# Varying a nanobody against a bacterial pseudouridine synthase

The target was a bacterial pseudouridine synthase, an enzyme that converts uridine in RNA to pseudouridine. The site spanned several strands, a short loop and the final helix of the chain shown.

Target sequence: MNPDNQKRYDIIYEDEHIFIINKPSGILVVPTPKGETNTLTDLLNQELDRRGALANAYPCHRIDRETSGLIIYAKGKSIQDAMMEQFKKHLVKKTYIAFVHGAVRKNSDTLQGNVYNKKKRKREFMITKFKVLERRKDFTIVEVKPVTGRTNQIRIHFKGLGHPLVGESVYAFRKDFKLRFKRVALHAKALEFNHPVTGKRMNFNLPLPDDMVNFIQK

Starting nanobody: QVQLVESGGGLVQPGGSLRLSCAASGFRHFLLLVNYIGWFRQAPGQGLEAVAAINLSENWIYYADSVKGRFTISRDNSKNTLYLQMNSLRAEDTAVYYCAASRSVDIRDLYNADYWGQGTLVTVSS

A model of the two together, with the target as the first chain:
């Protein structure tokens, strides 16, 4: 029994082969080398065990601990492999909504280049497309479509643009921004891919989570 | 404040067609805030009836049995606009039509929508 009223994940879609999950912010998809427990993967496999299911859930990709939104799980390794091939071929289209500090000048752009990833201690090629949805007093609402899927890619690119994400603690070393948010204001809003068995084009879209909605309405 | 605004109502002959539109004022990217959006109607002296609804993912569409095959719900994401195409209209389709939207992920909350429009009158009469 869990006495904690921590956020629970939502199952957006489920069939014989996949889960589409709405991950809350603050939960890991998989453990870091520190060996954390009760990750999203753990919780989904506990649910499958409770159901008496024979297959395990495997994540097909990751989103950061503090990122909320859509994530794909496979029911079995062969399904996971099929999904990973789609990611490799860029057949999975991901759309994020981010709040970034300041007024982004261009209405749209493609951010790209070899960027040093401090956590992996190596340079990685990254491509991120964005479109400004709305400029507010001290922040900009952006639609973000990463082409590559490197660790912290969106956060790194927007820091480099001079517009770090609202709520950023790692990729915002200057403290002259006034806005506060209790996590990185980043949401995996939409996901489009081919079903790994039927080939049907699947499309999932979420509303912004309550904390980001409340932030817009202030 | 965000406000839903319906348009496209009016007087039409039986067998005719109308297209209703629903758009938001106050925040032009309103569809970022909601999971389900749809159309409800209320005929004089009757309760509220869900007519058609669509979720943001467009992988779920609801139609009332009374309108299946005649009405089509659709969205234009570039305009953040919801439409209801109403064909083969009948006298019993006469009602005030409301646009409504919900933040809930639970479809069982369809009637407990978070945002409502003011309504647009559709009259089907000879």
């Amino acid at each position: 029994m869990n006495p904690d009223n921590q956020k629970r994940y939502d199952i957006i879609y489920e069939d014989e082969h996949i889960f589409i999950i709405n991950k809350p912010s603050g939960i890991l998809v998989v453990p870091t080398p520190k060996g954390e427990t009760n990750t999203l993967t753990d919780l989904l496999n506990q649910e499958l065990d409770r159901r008496g299911a024979l297959a395990n859930a495997y994540p097909c990709h990751r989103i950061d601990r503090e990122t909320s939104g859509l994530i794909i799980y496979a029911k079995g390794k062969s399904i996971q492999d099929a999904m990973m091939e789609q990611f490799k071929k860029h057949l999975v289209k991901k759309t994020y909504i981010a709040f970034v500090h300041g007024a982004v000048r261009k209405n749209s752009d493609t951010l790209q280049g070899n960027v040093y990833n401090k956590k992996k201690r190596k340079r990685e090629f990254m491509i991120t497309k964005f479109k400004v949805l709305e400029r507010r007093k001290d922040f900009t609402i952006v639609e973000v479509k990463p082409v590559t899927g490197r660790t912290n890619q969106i956060r790194i690119h927007f820091k480099g643009l001079g517009h770090p994400l609202v709520g950023e603690s790692v990729y915002a070393f200057r403290k002259d921004f006034k806005l506060r948010f209790k996590r990185v204001a980043l949401h995996a809003k939409a996901l489009e891919f081919n079903h790994p068995v039927t080939g049907k084009r699947m499309n999932f879209n979420l509303p912004l989570p309550d904390d980001m909605v409340n932030f817009i309405q202030k | 404040q965000v406000q839903l605004v319906e348009s496209g109502g009016g007087l039409v002959q039986p067998g005719g067609s109308l297209r209703l539109s629903c758009a938001a004022s106050g925040f032009r990217h309103f569809l970022l805030l909601v999971n389900y959006i749809g159309w409800f109607r209320q005929a004089p002296g009757q309760g509220l009836e869900a007519v058609a609804a669509i979720n943001l993912s467009e992988n779920w569409i609801y139609y009332a049995d009374s309108v299946k095959g005649r009405f089509t719900i659709s969205r234009d994401n570039s305009k953040n606009t919801l439409y209801l195409q109403m064909n083969s209209l009948r006298a019993e389709d006469t009602a005030v039509y409301y646009c409504a939207a919900s933040r809930s992920v639970d479809i069982r909350d369809l009637y407990n929508a978070d945002y409502w429009g003011q309504g647009t009158l559709v009259t089907v009469s000879s």

All structures and binding outcomes here were computed, with no affinity measurements behind them. Numbering is sequential along each chain, without an antibody scheme.

Initially, the nanobody's CDR1 loop lay against target residues including Ile97, Leu133 and Leu208. CDR2 met the strand around target Asn205, and Arg103 in CDR3 formed a salt bridge with target Asp210.

## Step 1: Positions 56, 106 and 112

Glutamine in place of Leu56, asparagine in place of Asp106 and aspartate in place of Asn112 were together computed to be favorable. In CDR2, Leu56 had rested against target Asn205, Leu206 and Pro207. Glutamine kept only the Asn205 contact but added a hydrogen bond to target Lys189. In CDR3, Asn106 now grazed target Asp10, Ile11 and Ile12, while position 112 still had no stable partner. The new bond may have helped, but no mutation was isolated. All three were carried forward.

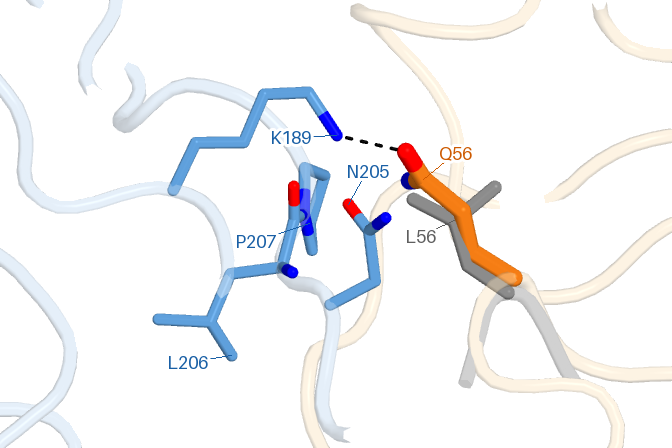
Glutamine (orange) in place of Leu56 (gray), with target Lys189, Asn205, Leu206 and Pro207 (blue). These views use one predicted model apiece and draw its polar contacts as dashes; only those that persist from model to model count as bonds in the text.

## Step 2: Position 37

With methionine in place of Ile37, the nanobody was predicted to bind far better. Neither side chain at this CDR1 position steadily touched the target. Elsewhere, binder His29 gained a hydrogen bond to target Glu134 and binder Asn106 one to the backbone of target Ile11, while binder Phe27 and Ser57 lost some packing. The effect was presumably indirect, perhaps through how the loops were supported. Methionine was kept.

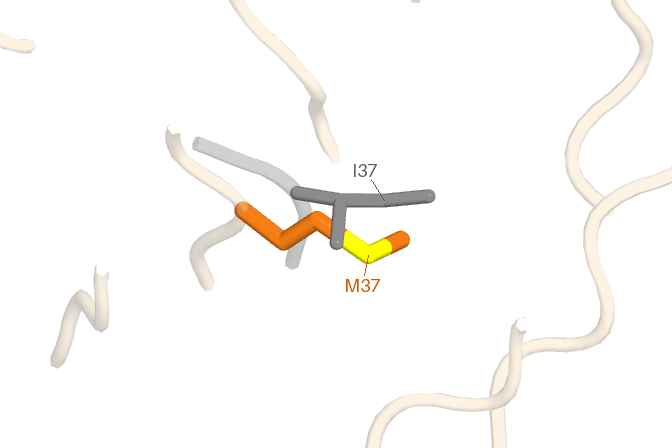
Methionine in place of Ile37, with no target residue near enough to draw.

## Step 3: Positions 35, 57 and 106

Leucine in place of Asn35, tyrosine in place of Ser57 and glycine in place of Asn106 were predicted to be severely damaging. Asn35 had leaned on target Pro207, while Ser57 and Asn106 had hydrogen-bonded to the target backbone at Asn205 and Ile11, respectively. The variant could not be placed reliably, leaving the cause unresolved, and it was dropped.

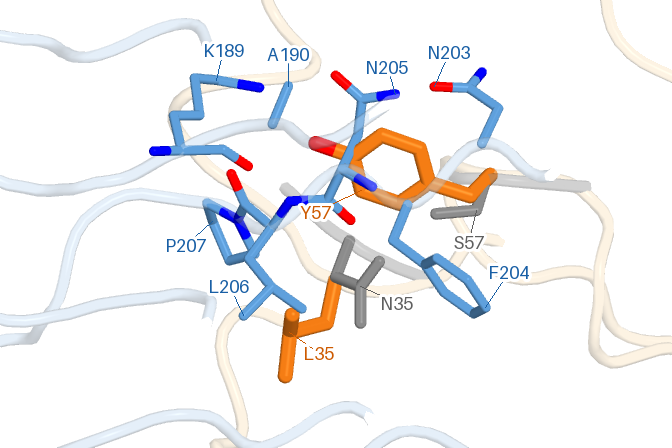
Tyrosine in place of Ser57 and leucine in place of Asn35, laid onto the earlier pose near target Phe204, Asn205 and Pro207.

## Step 4: Position 105

Isoleucine in place of Val105 was computed to be strongly unfavorable. This CDR3 residue kept its contact with target Asp10 and also reached Pro207. Binder Tyr115 gained a hydrogen bond to target Gln217, but binder His29 and Asn59 lost theirs to target Glu134 and Asn203. The extra carbon may have shifted the whole nanobody, so valine stayed.

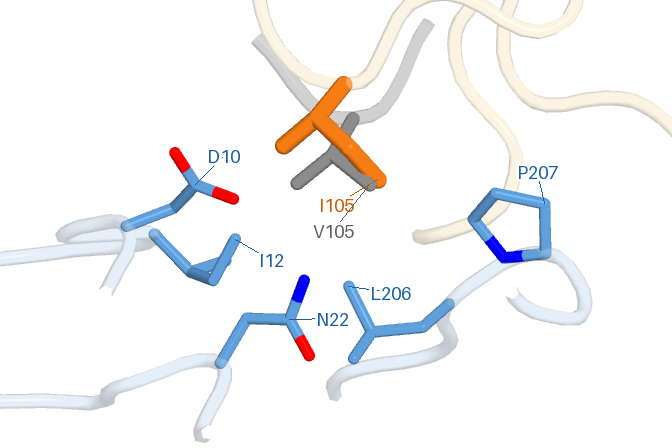
Isoleucine in place of Val105, beside target Asp10, Ile12 and Pro207.

## Step 5: Position 56

Methionine in place of Gln56 gave a variant predicted to bind worse than the best design so far. The hydrogen bond to target Lys189 disappeared, and methionine only brushed target Asn205. An amide oxygen accepts a hydrogen bond from lysine much more readily than sulfur does, which probably favored the retained glutamine.

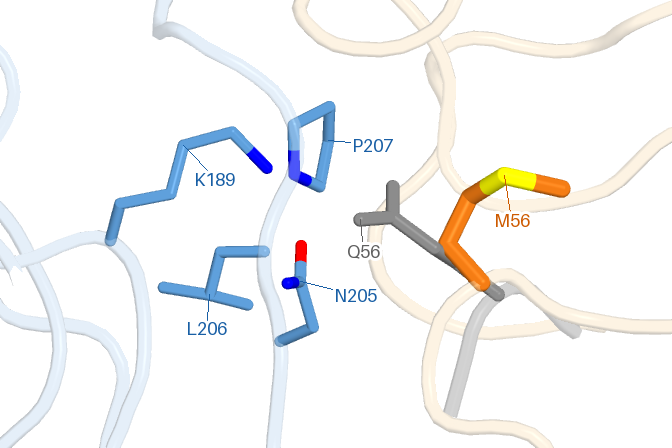
Methionine in place of Gln56, near target Lys189 and Asn205.

## Step 6: Positions 32, 57 and 105

A variant with tryptophan in place of Leu32, valine in place of Ser57 and asparagine in place of Val105 was predicted to bind far worse and was discarded. In CDR1, Leu32 had nestled against target Ile97, Lys189 and Leu208. No dependable complex emerged. Tryptophan may have been too bulky, but the other mutations also altered residues that met target Asn205 and Asp10.

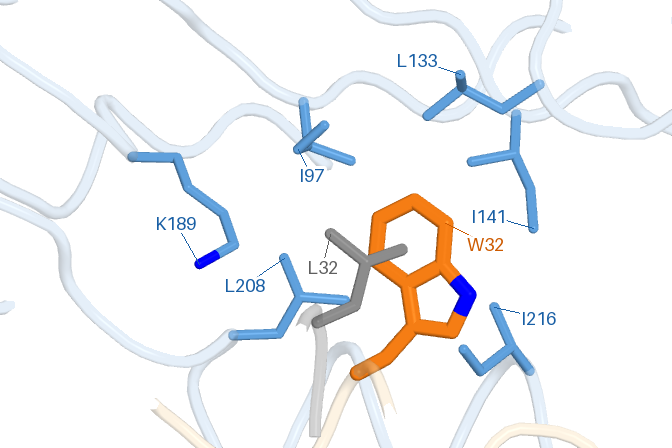
Tryptophan in place of Leu32, among target Ile97, Lys189 and Leu208.

## Step 7: Position 29

Asparagine in place of His29 was predicted to be tolerated, with essentially no change. Like histidine, it touched target Leu133 and hydrogen-bonded to Glu134, although the bond to the Leu133 backbone was lost. A smaller polar residue apparently sufficed at this CDR1 position, but without a gain histidine stayed.

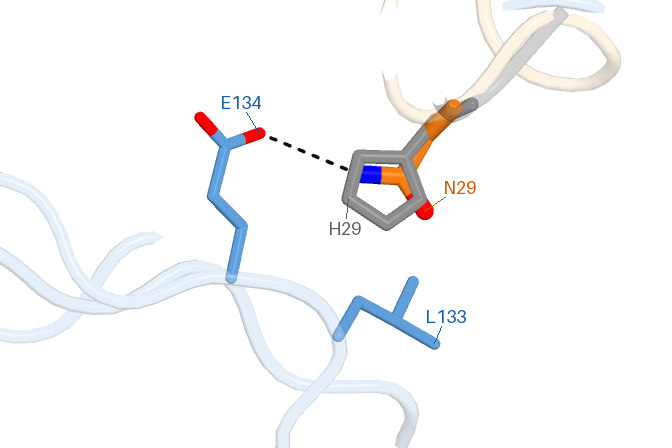
Asparagine in place of His29, beside target Leu133 and Glu134.

## Step 8: Positions 28, 33 and 56

Lysine in place of Arg28, asparagine in place of Leu33 and arginine in place of Gln56 were computed to be highly unfavorable. Arg28 had only skimmed target Leu133, and Leu33 had covered target Val213. Losing that nonpolar contact, or putting a positive charge near target Lys189, could have hurt. With no trustworthy binding geometry, both ideas remained conjecture, and the set was dropped.

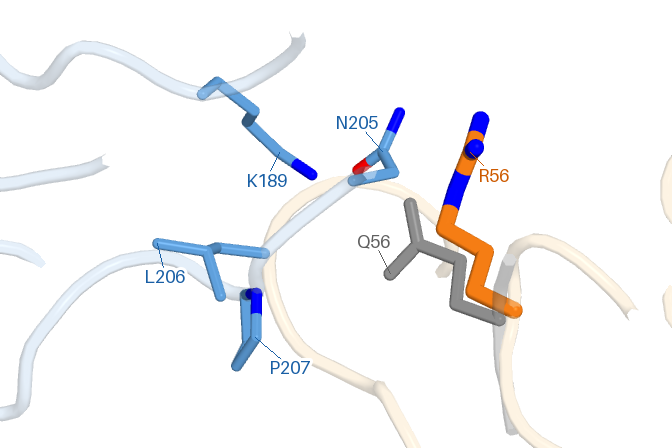
Arginine in place of Gln56, near target Lys189 and Asn205.

## Step 9: Positions 33, 105 and 106

Combining tryptophan in place of Leu33, tyrosine in place of Val105 and tryptophan in place of Asn106 was predicted to be very damaging. Large rings replaced the smaller groups that had met target Val213, Asp10 and Ile11. Crowding was plausible, but the modelled complex was too uncertain to show it. None was kept.

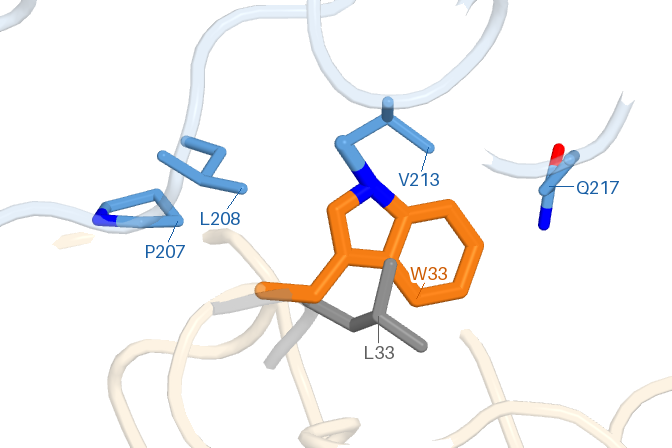
Tryptophan in place of Leu33, near target Val213 and Gln217.

## Step 10: Position 32

Phenylalanine in place of Leu32 was predicted to be advantageous. It preserved the contacts with target Ile97, Lys189 and Leu208, including the backbone hydrogen bond to Leu208, and extended to target Leu133, Ile141 and Ile216. The ring probably filled this largely hydrophobic pocket more completely, outweighing losses such as binder Leu33's contact with target Val213. This became the best design so far.

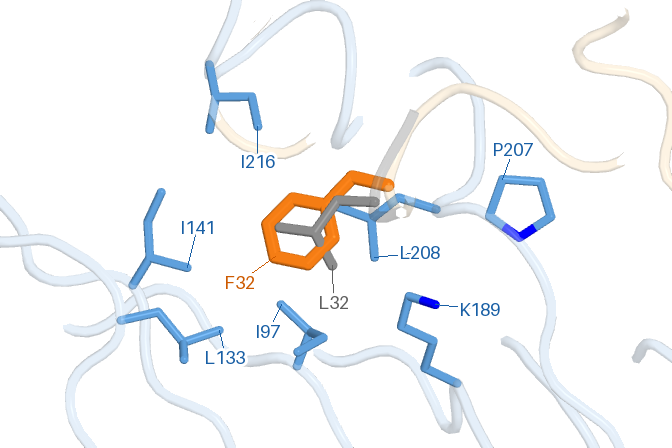
Phenylalanine in place of Leu32, among target Ile97, Leu133, Ile141, Leu208 and Ile216.

## Step 11: Position 32

With serine in place of Phe32, the design was predicted to bind much worse. It had no convincing placement on the target. A small hydroxyl-bearing side chain presumably left the hydrophobic pocket unfilled, and phenylalanine was retained.

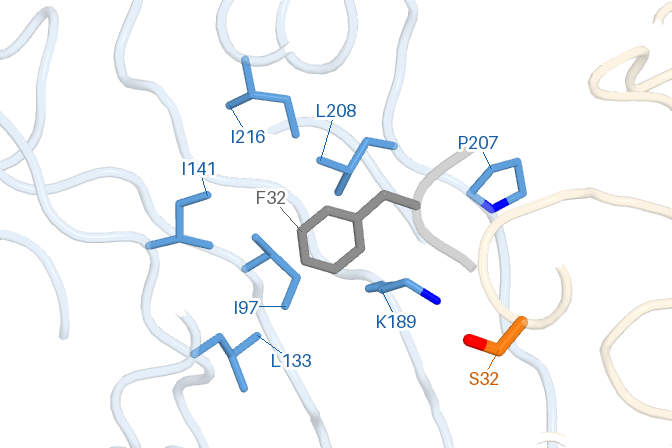
Serine in place of Phe32, laid onto the earlier pose among target Ile97, Ile141 and Leu208.

## Step 12: Positions 29, 32 and 105

Asparagine in place of His29, leucine in place of Phe32 and threonine in place of Val105 were computed to be very unfavorable and were not adopted. Asn29 still bonded to target Glu134, but leucine no longer reached target Ile141 or Ile216. Valine had by now been touching target Asp10, Ile12, Leu206 and Pro207, of which threonine kept only Ile12. Reduced packing at both 32 and 105 likely contributed.

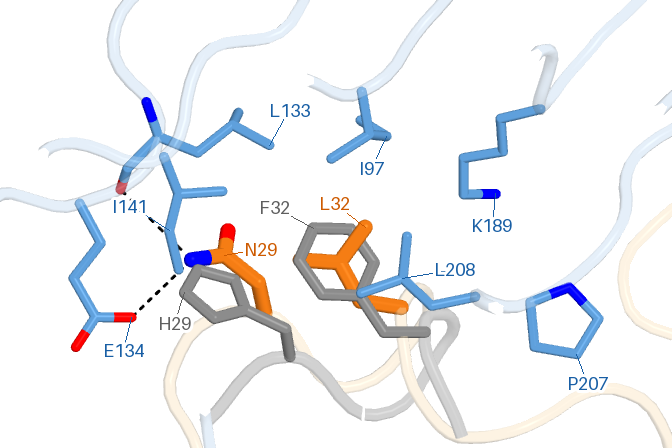
Leucine in place of Phe32 and asparagine in place of His29, near target Leu133, Glu134 and Ile141.

## Step 13: Positions 27, 29 and 56

Serine in place of Phe27, asparagine in place of His29 and lysine in place of Gln56 were together predicted to be highly damaging. In CDR1, Phe27 had lain against the target helix at Ile216 and Gln217. Lysine could not accept Gln56's hydrogen bond from target Lys189 and might have repelled it. No reliable structure was available to check this, and the variant was set aside.

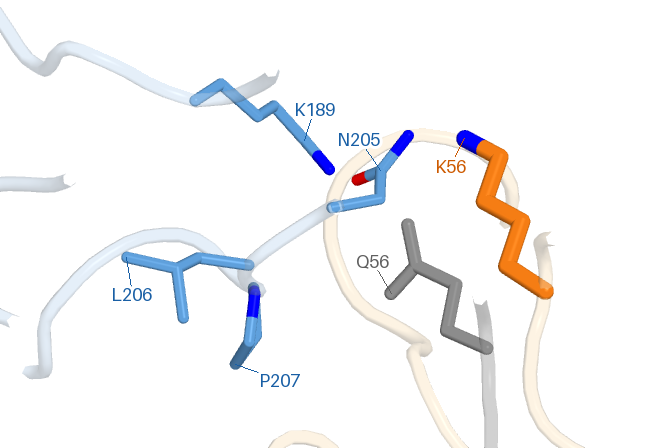
Lysine in place of Gln56, near target Lys189 and Asn205.

## Step 14: Position 27

Isoleucine in place of Phe27 was computed to be roughly neutral. Its contacts with target Ile216 and Gln217 vanished, as did those of binder Val105 with target Leu206 and Pro207. These contacts apparently contributed little, though phenylalanine stayed.

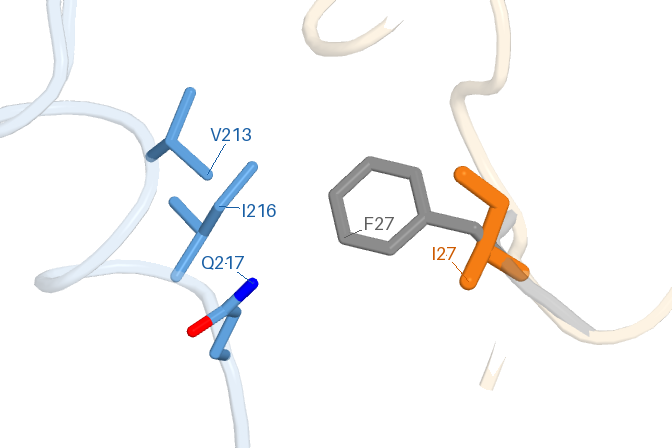
Isoleucine in place of Phe27, near target Val213, Ile216 and Gln217.

## Step 15: Position 105

The nanobody with asparagine in place of Val105 was predicted to bind worse. Asparagine made only glancing contact with valine's former partners, and binder Leu31 and Asn106 lost their hydrogen bonds to target Lys189 and Ile11. A polar amide seemed ill suited to the patch around target Ile12 and Leu206, so valine remained.

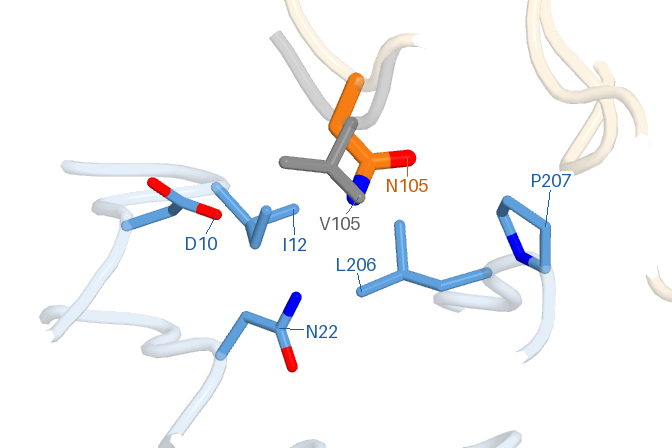
Asparagine in place of Val105, beside target Asp10, Ile12, Asn22, Leu206 and Pro207.

## Step 16: Positions 27, 32 and 105

Threonine in place of Phe27, isoleucine in place of Phe32 and methionine in place of Val105 were computed to be strongly unfavorable and were discarded. The binding orientation was left uncertain. Positions 32 and 105 both stayed hydrophobic, suggesting that shape mattered too, although the three effects could not be separated.

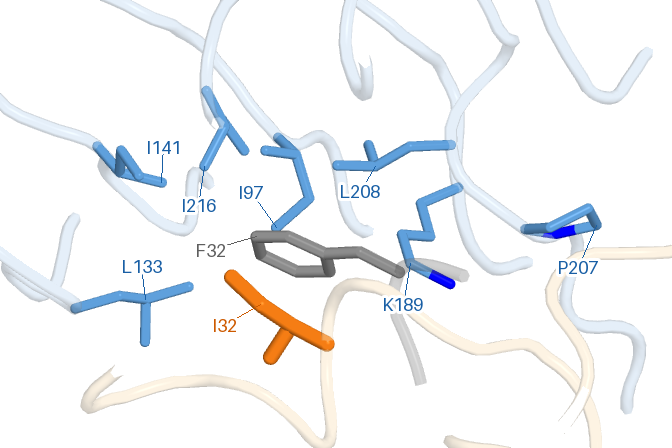
Isoleucine in place of Phe32, among target Ile97, Ile141 and Leu208.

## Step 17: Position 57

Isoleucine in place of Ser57 was predicted to be severely damaging. Serine had hydrogen-bonded to the backbone of target Asn205, whereas the variant yielded no credible complex. A bulky group without a hydroxyl probably could not sit so close to that strand. Serine was kept.

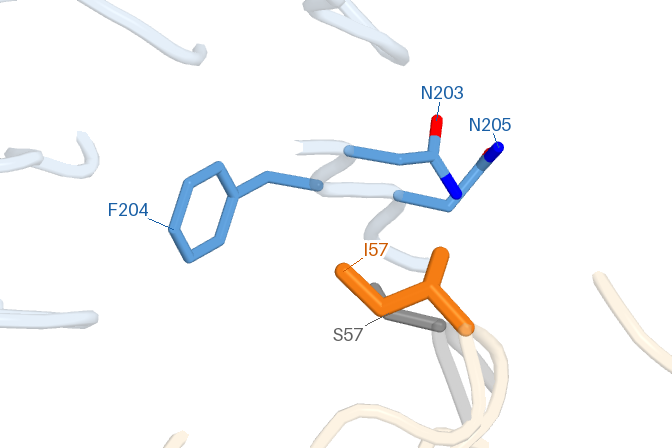
Isoleucine in place of Ser57, laid onto the earlier pose beside target Asn203, Phe204 and Asn205.

## The best design and what the target wants

The design from step 10 ranked highest and was predicted to bind far better than the start, with a confidently modelled interface. It carried Phe32, Met37, Gln56, Asn106 and Asp112.

Final sequence: QVQLVESGGGLVQPGGSLRLSCAASGFRHFLFLVNYMGWFRQAPGQGLEAVAAINQSENWIYYADSVKGRFTISRDNSKNTLYLQMNSLRAEDTAVYYCAASRSVNIRDLYDADYWGQGTLVTVSS

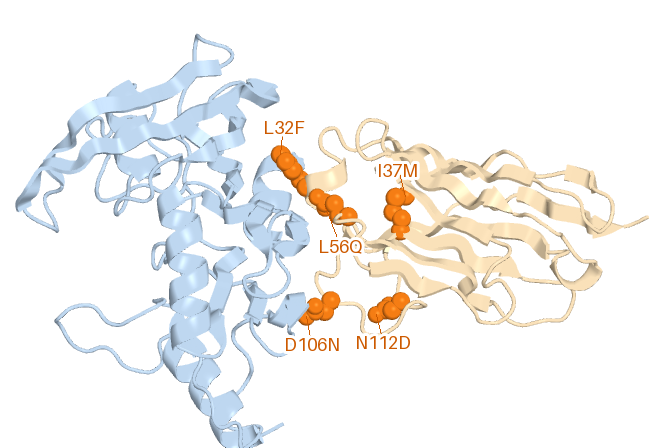
The final complex, with the target pale blue, the binder pale orange and side chains that differ from the start as orange spheres.

The predictions favored a hydrophobic anchor supported by polar contacts. At binder position 32, phenylalanine best suited the pocket lined by target Ile97, Leu133, Ile141, Leu208 and Ile216. Compact, nonpolar valine was preferred at 105, a neutral hydrogen-bond acceptor at 56 facing target Lys189, and small, polar serine at 57. Methionine at 37 helped without steady target contact. Binder Arg28 and Arg103 made salt bridges with target Glu134 and Asp210, and binder Asn59 and Asn106 bonded to the target backbone, though none of these was tested alone.

Binder positions 27 and 29 allowed some freedom. The predictions argued against shrinking residue 32, removing the amide at 56, adding bulk at 57, or making 105 larger or more polar.